The target is a DUF4314 domain-containing protein from Clostridia: MGKRKKQLEEKDRQVYLEGLKKYQDRGIPVYIDNKEASEEDMGKIFEIQEDGSFYMGDYVGADSGCLREIRFDKVYNK

The starting design is a 76-residue minibinder: MSVIEKFMEMLDELVKEAEKTNNVPLKSALVDGIIYLYLTAGKKKYTVVINKNISDEKLEKIKDELLEEIKKARAQ

Predicted complex (target, then binder):
């Protein structure tokens, strides 16, 4: 994977994170593995793990239907 | 706008429409340059896989179709 492709993927990742940040700014927490995500941890959601799993973000609504939280949990490729 | 920017705007529209109902499960990821979107509206499950070569026209069509399915699920 060339340097230019990695730079474009990094821009794409930042755009996706900015979209998630809009929800955080509304007071909607983002969790990774059941722990509220820090800015430092957010990059983790884009990586395929060593066991082949990857993170999927689940947009969870309250009973009212309003978005309550976004949860990133590992999805296994089997 | 990039495909990812357009997708995140589409996702926000879908979430806002889903918030008008009390049960439209939605999941999304960006992994290895591929966008994944999963939506359950009523009894129907939608899987959308988007690469960065998608045309604006196709992306807009996908958005309109999913919004319609969310609205149908609410009307039931």
């Amino acid at each position: 994977m060339g340097k230019r492709k990695k730079q474009l993927e990094e821009k794409d990742r930042q755009v996706y994170l900015e979209g998630l940040k809009k929800y955080q700014d509304r007071g909607i927490p983002v969790y990774i593995d059941n722990k509220e995500a820090s800015e430092e941890d957010m990059g983790k959601i884009f990586e395929i793990q060593e066991d082949g799993s990857f993170y999927m973000g689940d947009y969870v609504g309250a009973d009212s239907g309003c978005l309550r939280e976004i949860r990133f949990d590992k999805v296994y490729n089997k | 706008m990039s495909v990812i920017e357009k997708f995140m705007e589409m996702l926000d529209e879908l979430v806002k429409e889903a918030e008008k109902t009390n049960n439209v499960p939605l999941k999304s990821a960006l992994v290895d340059g591929i966008i994944y979107l999963y939506l359950t509206a009523g009894k129907k499950k939608y899987t959308v896989v988007i690469n960065k070569n998608i045309s604006d026209e196709k992306l807009e069509k996908i958005k309109d179709e999913l919004l319609e399915e969310i609205k149908k699920a609410r009307a039931q």

The site has a helical side, with the target's Asp12, Val15, Tyr16 and Tyr23, and a strand running from Phe54 to Gly61, followed by a loop carrying Gly65, Cys66 and Leu67. The binder lays its first helix across this surface and pairs its first strand with the target's, through backbone hydrogen bonds from binder Leu26 and Ser28 to target Tyr59 and Gly57.

Every structure and effect here comes from computation, and none has been checked by experiment. Each mutant is compared with the baseline, the best design up to that point.

## Positions 4 and 22

What happens with I4Y and N22V? The binder's Ile4, in the first helix, rests on target Asp12, Val15 and Tyr16, while its loop residue Asn22 only grazes target Asp63 and Gly65.

The modelled interface deteriorates sharply. Tyr4 lies against target Asp12 and Arg13, away from Val15 and Tyr16, and Val22 makes no lasting contact. Binder Ser28 also switches its hydrogen bond from target Tyr16 to Tyr59. The ring may be too bulky here, though either edit could be responsible.

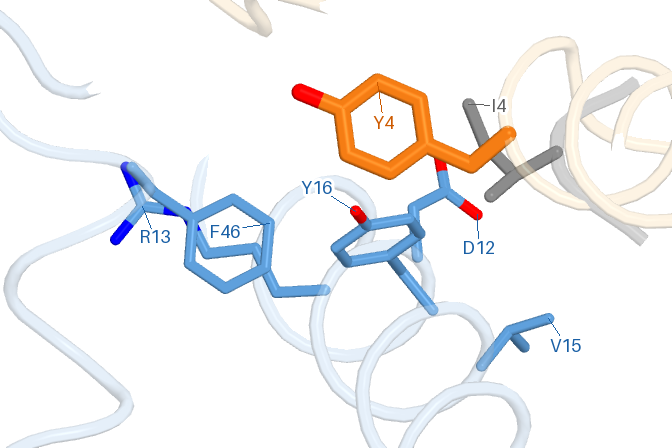
Close-up of I4Y near target Asp12, Arg13, Val15 and Tyr16, with the old side chain gray, the new one orange and target residues blue. Dashes in these pictures mark polar contacts in a single prediction; the text follows the consensus of the predictions, so the two can differ.

## Positions 4 and 27

How do I4L and K27A fare? One reshapes binder Ile4, on the target helix. The other shortens Lys27, which reaches from the binder's first strand across target Met56 and Asp58.

Predicted affinity is essentially unchanged. Both new residues keep their predecessors' partners, suggesting that the lysine's charged tip contributes little.

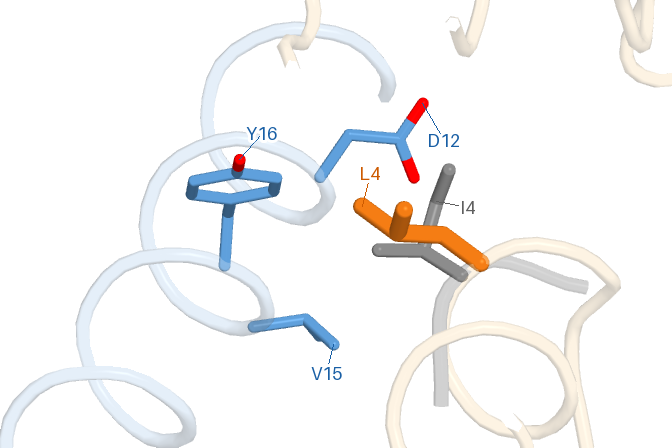
I4L beside target Asp12, Val15 and Tyr16.

## Positions 7 and 27

What about F7W with K27E? The binder's helical Phe7 just brushes target Tyr16, and its Lys27 lies over target Met56 and Asp58.

This mutant is predicted to bind far more weakly. Trp7 finds no stable partner. Glu27 gains a salt bridge to target Lys78 but puts a negative charge beside Asp58. That repulsion is a plausible cause, although the tryptophan may share the blame.

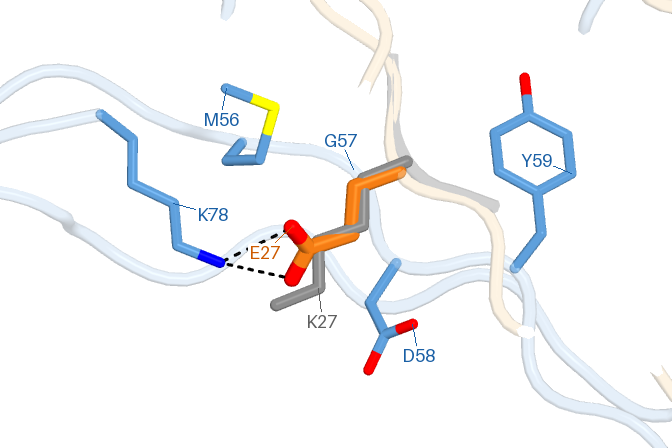
K27E with target Met56, Asp58 and Lys78.

## Positions 11 and 27

What do two tyrosines, L11Y and K27Y, do? Binder Leu11 packs from the helix onto target Tyr59, and binder Lys27 covers target Met56 and Asp58.

They are expected to hurt badly. The mutant cannot be placed on the target with any confidence, so there are no reliable contacts to explain the result.

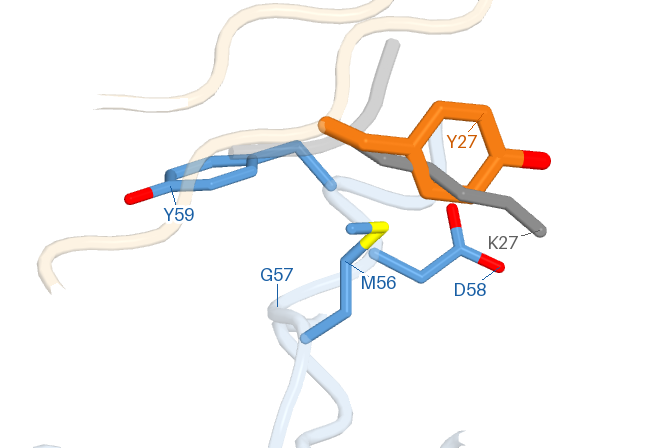
K27Y and the target strand from Met56 to Tyr59.

## Positions 19 and 52

How does the binder respond to E19V and K52R? Its helical Glu19 forms a salt bridge with target Arg26, lies against Gly65, Cys66 and Leu67, and hydrogen-bonds to the Leu67 backbone. Its loop residue Lys52 pairs with target Asp12.

The modelled interface improves, and both edits enter the baseline. Val19 gives up the polar bonds but keeps the packing and adds target Gly61. Arg52 retains the salt bridge and also touches target Leu8. A compact, nonpolar side chain may suit this glycine-rich patch better than a carboxylate that is costly to bury, but the two edits' contributions cannot be separated.

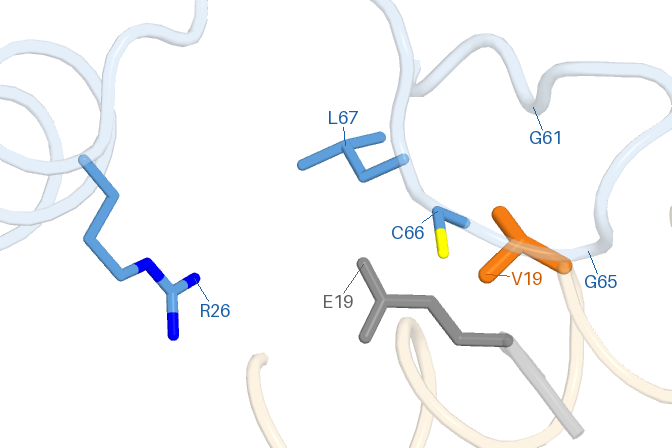
E19V among target Arg26, Gly61, Gly65, Cys66 and Leu67.

## Positions 20 and 29

What follows from K20W and A29E? Binder Lys20, in the helix, hardly reaches target Gly65, while binder Ala29, in the paired strand, sits on target Met56.

Predicted affinity is much lower. Trp20 stays at the margin. Glu29 presses against target Phe54 and Met56, and binder Ser28 loses its hydrogen bond to target Tyr16, bonding to Tyr59 instead. Placing a charge on this hydrophobic surface is the likelier problem.

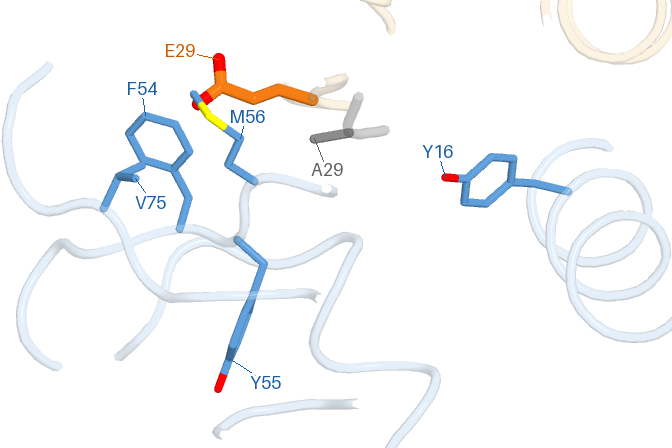
A29E with target Tyr16, Phe54 and Met56.

## Positions 4 and 52

What happens when I4A and R52S shorten two side chains? Binder Ile4 touches target Asp12, Val15 and Tyr16, and binder Arg52 contacts target Leu8 and Asp12.

The mutant is predicted to bind about as well as the baseline. Ala4 keeps target Asp12 and Val15, while binder Phe7 picks up Tyr16. Ser52 trades the salt bridge for hydrogen bonds to the backbone of target Lys5 and Lys6. These new contacts may offset the losses.

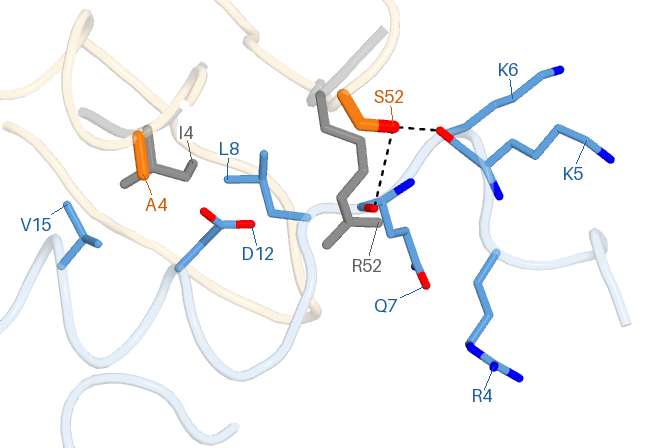
R52S and I4A near target Lys5, Lys6, Leu8, Asp12 and Val15.

## Positions 11 and 30

Where do L11Q and L30M lead? Binder Leu11 leans on target Tyr59, and Leu30, in the binder's first strand, nestles among target Asp12, Arg13, Tyr16 and Phe46.

The modelled interface holds steady. Gln11 hydrogen-bonds to target Tyr59, and Met30 keeps the leucine's neighbors. The tyrosine's hydroxyl probably lets a polar partner stand in for a greasy one.

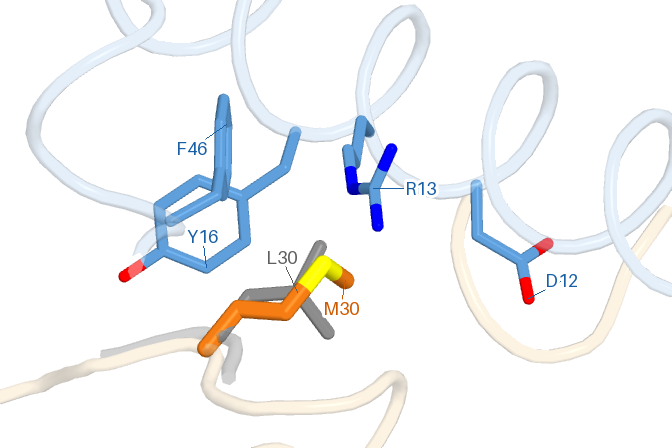
L30M among target Asp12, Arg13, Tyr16 and Phe46.

## Positions 4 and 23

What if I4A is paired with N23G? Binder Ile4 sits on target Asp12, Val15 and Tyr16, and Asn23, in the loop after the binder's helix, skims target Gly61.

The pair is predicted to bind worse. Ala4 again loses target Tyr16, and Gly23 has no regular contact. Nearby, binder Val19 loses target Gly65, and binder Leu26 stops packing against target Tyr59. Since Ala4 was tolerated earlier, a loop loosened by glycine is the stronger suspect.

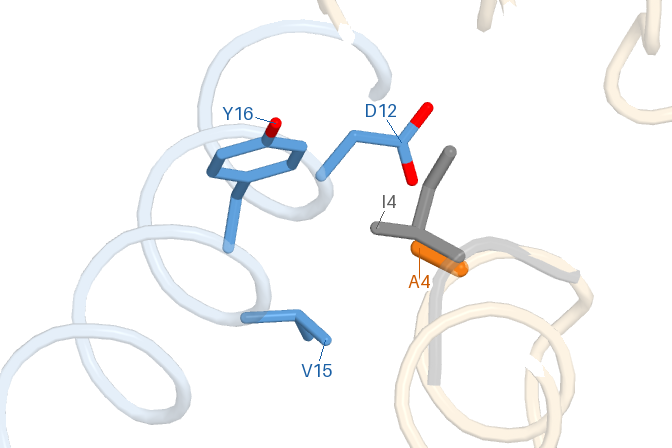
I4A beside target Asp12, Val15 and Tyr16.

## Positions 27 and 30

How do two amides, K27Q and L30N, perform? Binder Lys27 spans target Met56 and Asp58, and binder Leu30 touches target Asp12, Arg13, Tyr16 and Phe46.

Predicted affinity hardly moves. Gln27 keeps both partners, while Asn30 retains only the aromatic pair. Binder Phe7 and Ile35 now touch target Tyr16, perhaps compensating for the reduced packing and for the hydrogen bond that binder Ser28 loses.

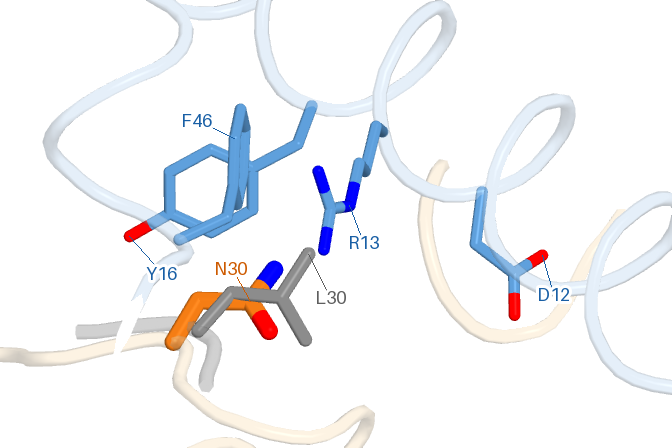
L30N with target Asp12, Arg13, Tyr16 and Phe46.

## Positions 27 and 36

What do K27R and Y36R bring? Binder Lys27 lies across target Met56 and Asp58, and Tyr36, in the binder's second strand, makes only glancing contact with target Met56.

They are expected to make little difference. Arg27 preserves the lysine's charge and contacts, and Arg36 stays peripheral, near target Phe54 and Lys78, so the target probably meets much the same surface.

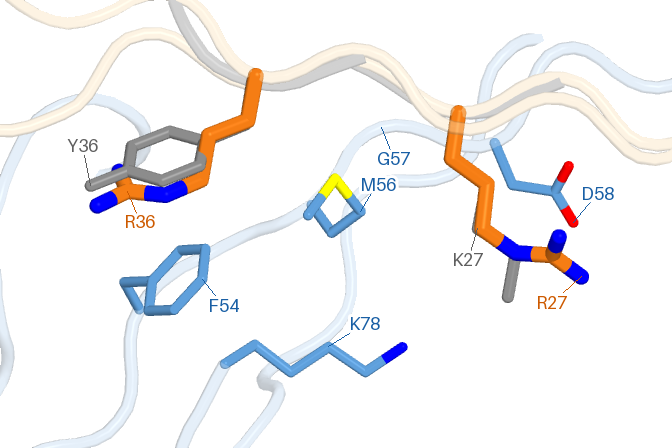
K27R and Y36R near target Phe54, Met56, Asp58 and Lys78.

## A polar pair at 4 and 23

How do I4N and N23E turn out? Binder Ile4 packs against target Asp12, Val15 and Tyr16, while binder Asn23 lightly touches target Gly61.

The mutant is predicted to bind more weakly. Asn4 hydrogen-bonds to target Asp12 but leaves Tyr16, and Glu23 makes no consistent contact. As with N23G, binder Val19 loses target Gly65. That hints that Asn23 helps position the helix end, although both mutants also change position 4.

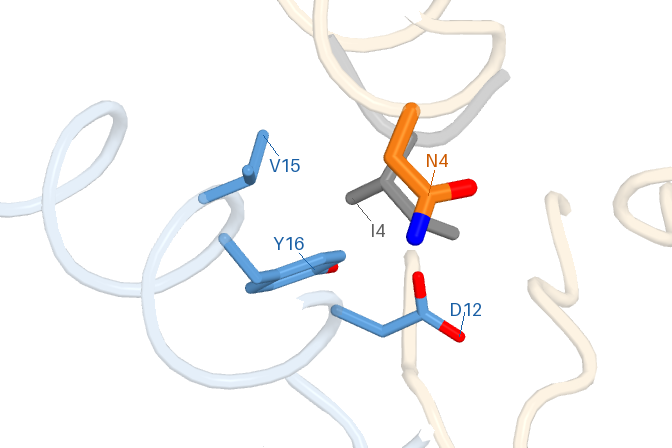
I4N beside target Asp12, Val15 and Tyr16.

## Positions 19 and 20

What comes of V19G and K20R? Binder Val19 fits against target Gly61, Gly65, Cys66 and Leu67, and neighboring Lys20 sits at the fringe by target Gly65.

The modelled interface deteriorates severely. Gly19 and Arg20 only graze target Gly65, and binder Leu26 loses its packing on target Tyr59. Glycine removes the side chain that covered this patch and tends to destabilize helices, making it the more likely cause.

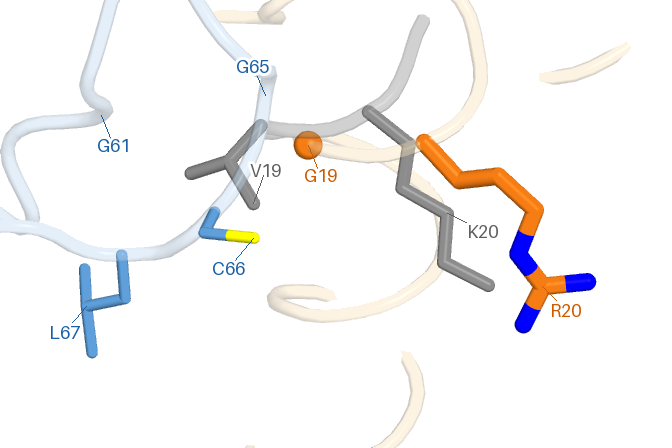
V19G and K20R facing target Gly61, Gly65, Cys66 and Leu67.

## Positions 15 and 27

What is the effect of V15F and K27H? The binder's helical Val15 sits against target Tyr59 and Leu67, and its Lys27 against target Met56 and Asp58.

Predicted affinity is far lower. His27 keeps the same partners. Phe15 reaches target Gly61 as well, but binder Val19 loses target Cys66 and Leu67, and binder Leu26 no longer packs on target Tyr59. The larger ring may prop the helix away from the surface.

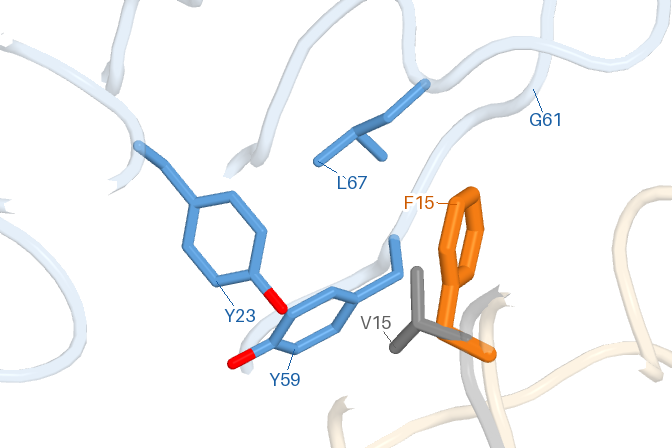
V15F among target Tyr23, Tyr59, Gly61 and Leu67.

## Positions 35 and 38

What do I35F and Y38R do in the binder's second strand? Ile35 has no persistent target contact, and Tyr38 rests on target Met56.

This mutant is predicted to bind more tightly and becomes the baseline. Phe35 reaches target Asp12, while Arg38 keeps Met56. Some contacts disappear, including binder Ile4 with target Tyr16 and a salt bridge from binder Asp12 to target Arg26. The phenylalanine may fill spare room at the edge, but the contacts do not settle which edit matters.

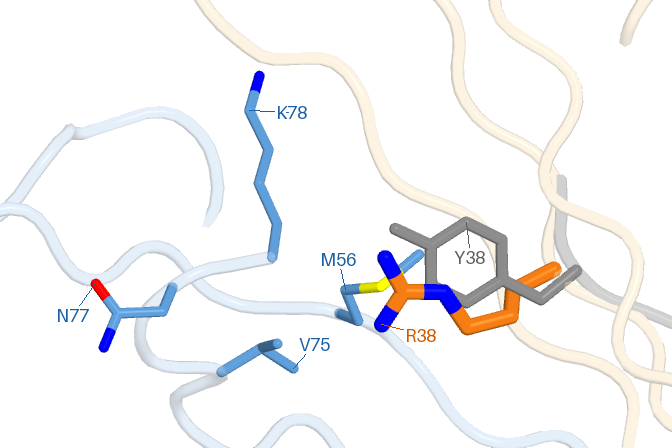
Y38R near target Met56, Val75, Asn77 and Lys78.

## Isoleucine at 11, proline at 30

How does the design take L11I and L30P? Binder Leu11 contacts target Tyr59, and binder Leu30 sits among target Asp12, Arg13, Tyr16 and Phe46.

The edits are expected to hurt. Ile11 still meets target Tyr59, while Pro30 exchanges target Asp12 and Arg13 for Ile45. Asn30 lost those same partners without a predicted cost, so proline's constraint on the strand backbone is a better explanation than lost packing. Isoleucine could also contribute.

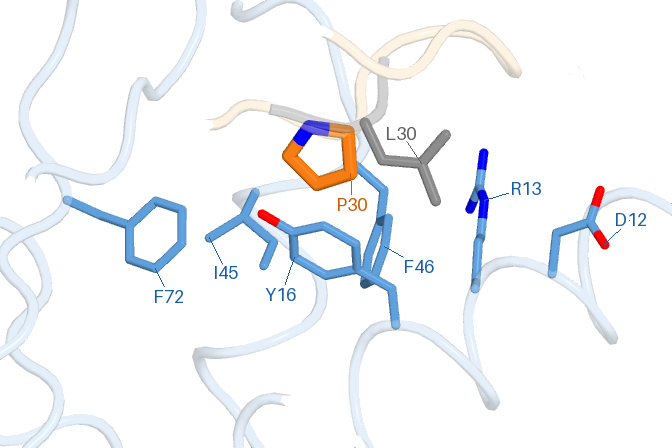
L30P with target Asp12, Arg13, Tyr16, Ile45 and Phe46.

## Positions 15 and 20

What happens when V15F is combined with K20R? Binder Val15 packs between target Tyr59 and Leu67, and binder Lys20 scarcely meets target Gly65.

The mutant is predicted to bind worse. Phe15 keeps both partners and Arg20 has no settled contact, but binder Leu11 loses target Tyr59 and binder Val19 loses target Leu67. Both Phe15 mutants disturb neighboring contacts, which points to crowding.

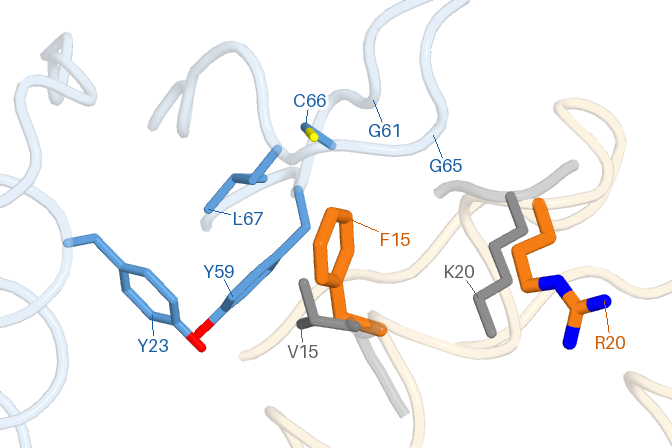
V15F and K20R near target Tyr59, Gly61, Gly65 and Leu67.

## Positions 4 and 36

Where do I4A and Y36R leave the design? Binder Ile4 now touches target Asp12 and Val15, and binder Tyr36 brushes target Met56 and Lys78.

Predicted affinity stays about level, so neither edit is kept. Ala4 holds both contacts, Arg36 packs on target Phe54, and binder Arg38 gains a hydrogen bond to the backbone of target Lys78. Both edited positions seem to have some latitude.

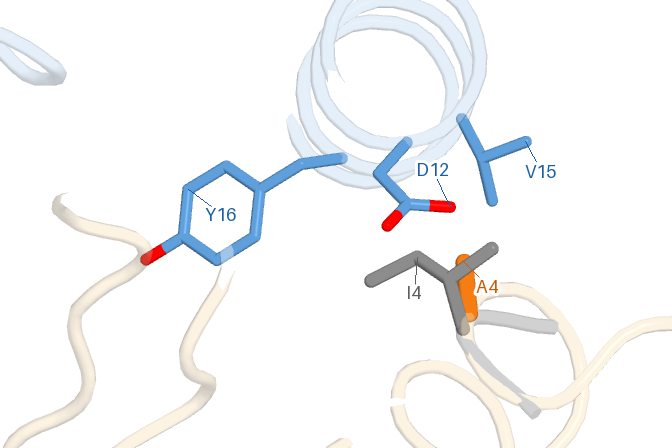
I4A with target Asp12, Val15 and Tyr16.

## What this target wants

The best design carries E19V, I35F, Y38R and K52R. Its modelled interface is confident, and it is predicted to bind far better than the start: MSVIEKFMEMLDELVKEAVKTNNVPLKSALVDGIFYLRLTAGKKKYTVVINRNISDEKLEKIKDELLEEIKKARAQ

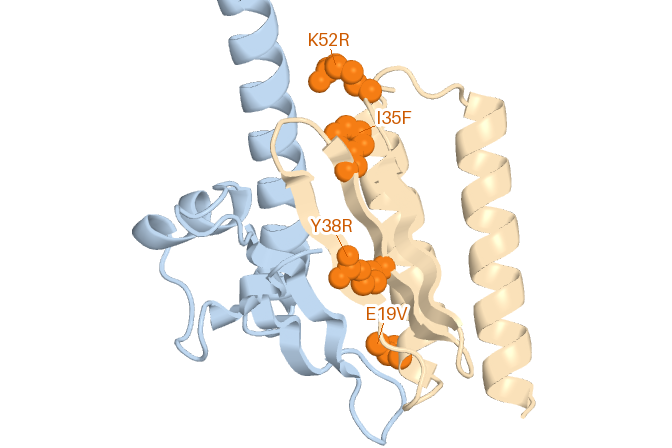
The whole final complex, with the target pale blue, the binder pale orange and side chains that differ from the start as orange spheres.

The predictions favor a binder that pairs its backbone with the target strand through Leu26 and Ser28, and sets a small Ala29 against target Phe54 and Met56. In the helix, they favor compact hydrophobic side chains at 15 and 19, against target Tyr59, Leu67 and the nearby glycines. Binder Met8 and Asp12 hold target Tyr16 and Tyr23, and binder Val31 meets target Ile48 and Phe54, though these three were never varied. Phe35 with Arg38 is favored as a pair, as is Arg52 with Val19.

Other binder positions look more forgiving: leucine or alanine at 4, glutamine at 11, alanine, glutamine or arginine at 27, methionine or asparagine at 30, arginine at 36 and serine at 52.

The predictions argue against aromatic rings at 4, 11, 15 or 27, glutamate at 27 or 29, glycine at 19, proline at 30 and replacing Asn23. Each of these warnings comes from paired edits, so the blame on any single residue remains an inference.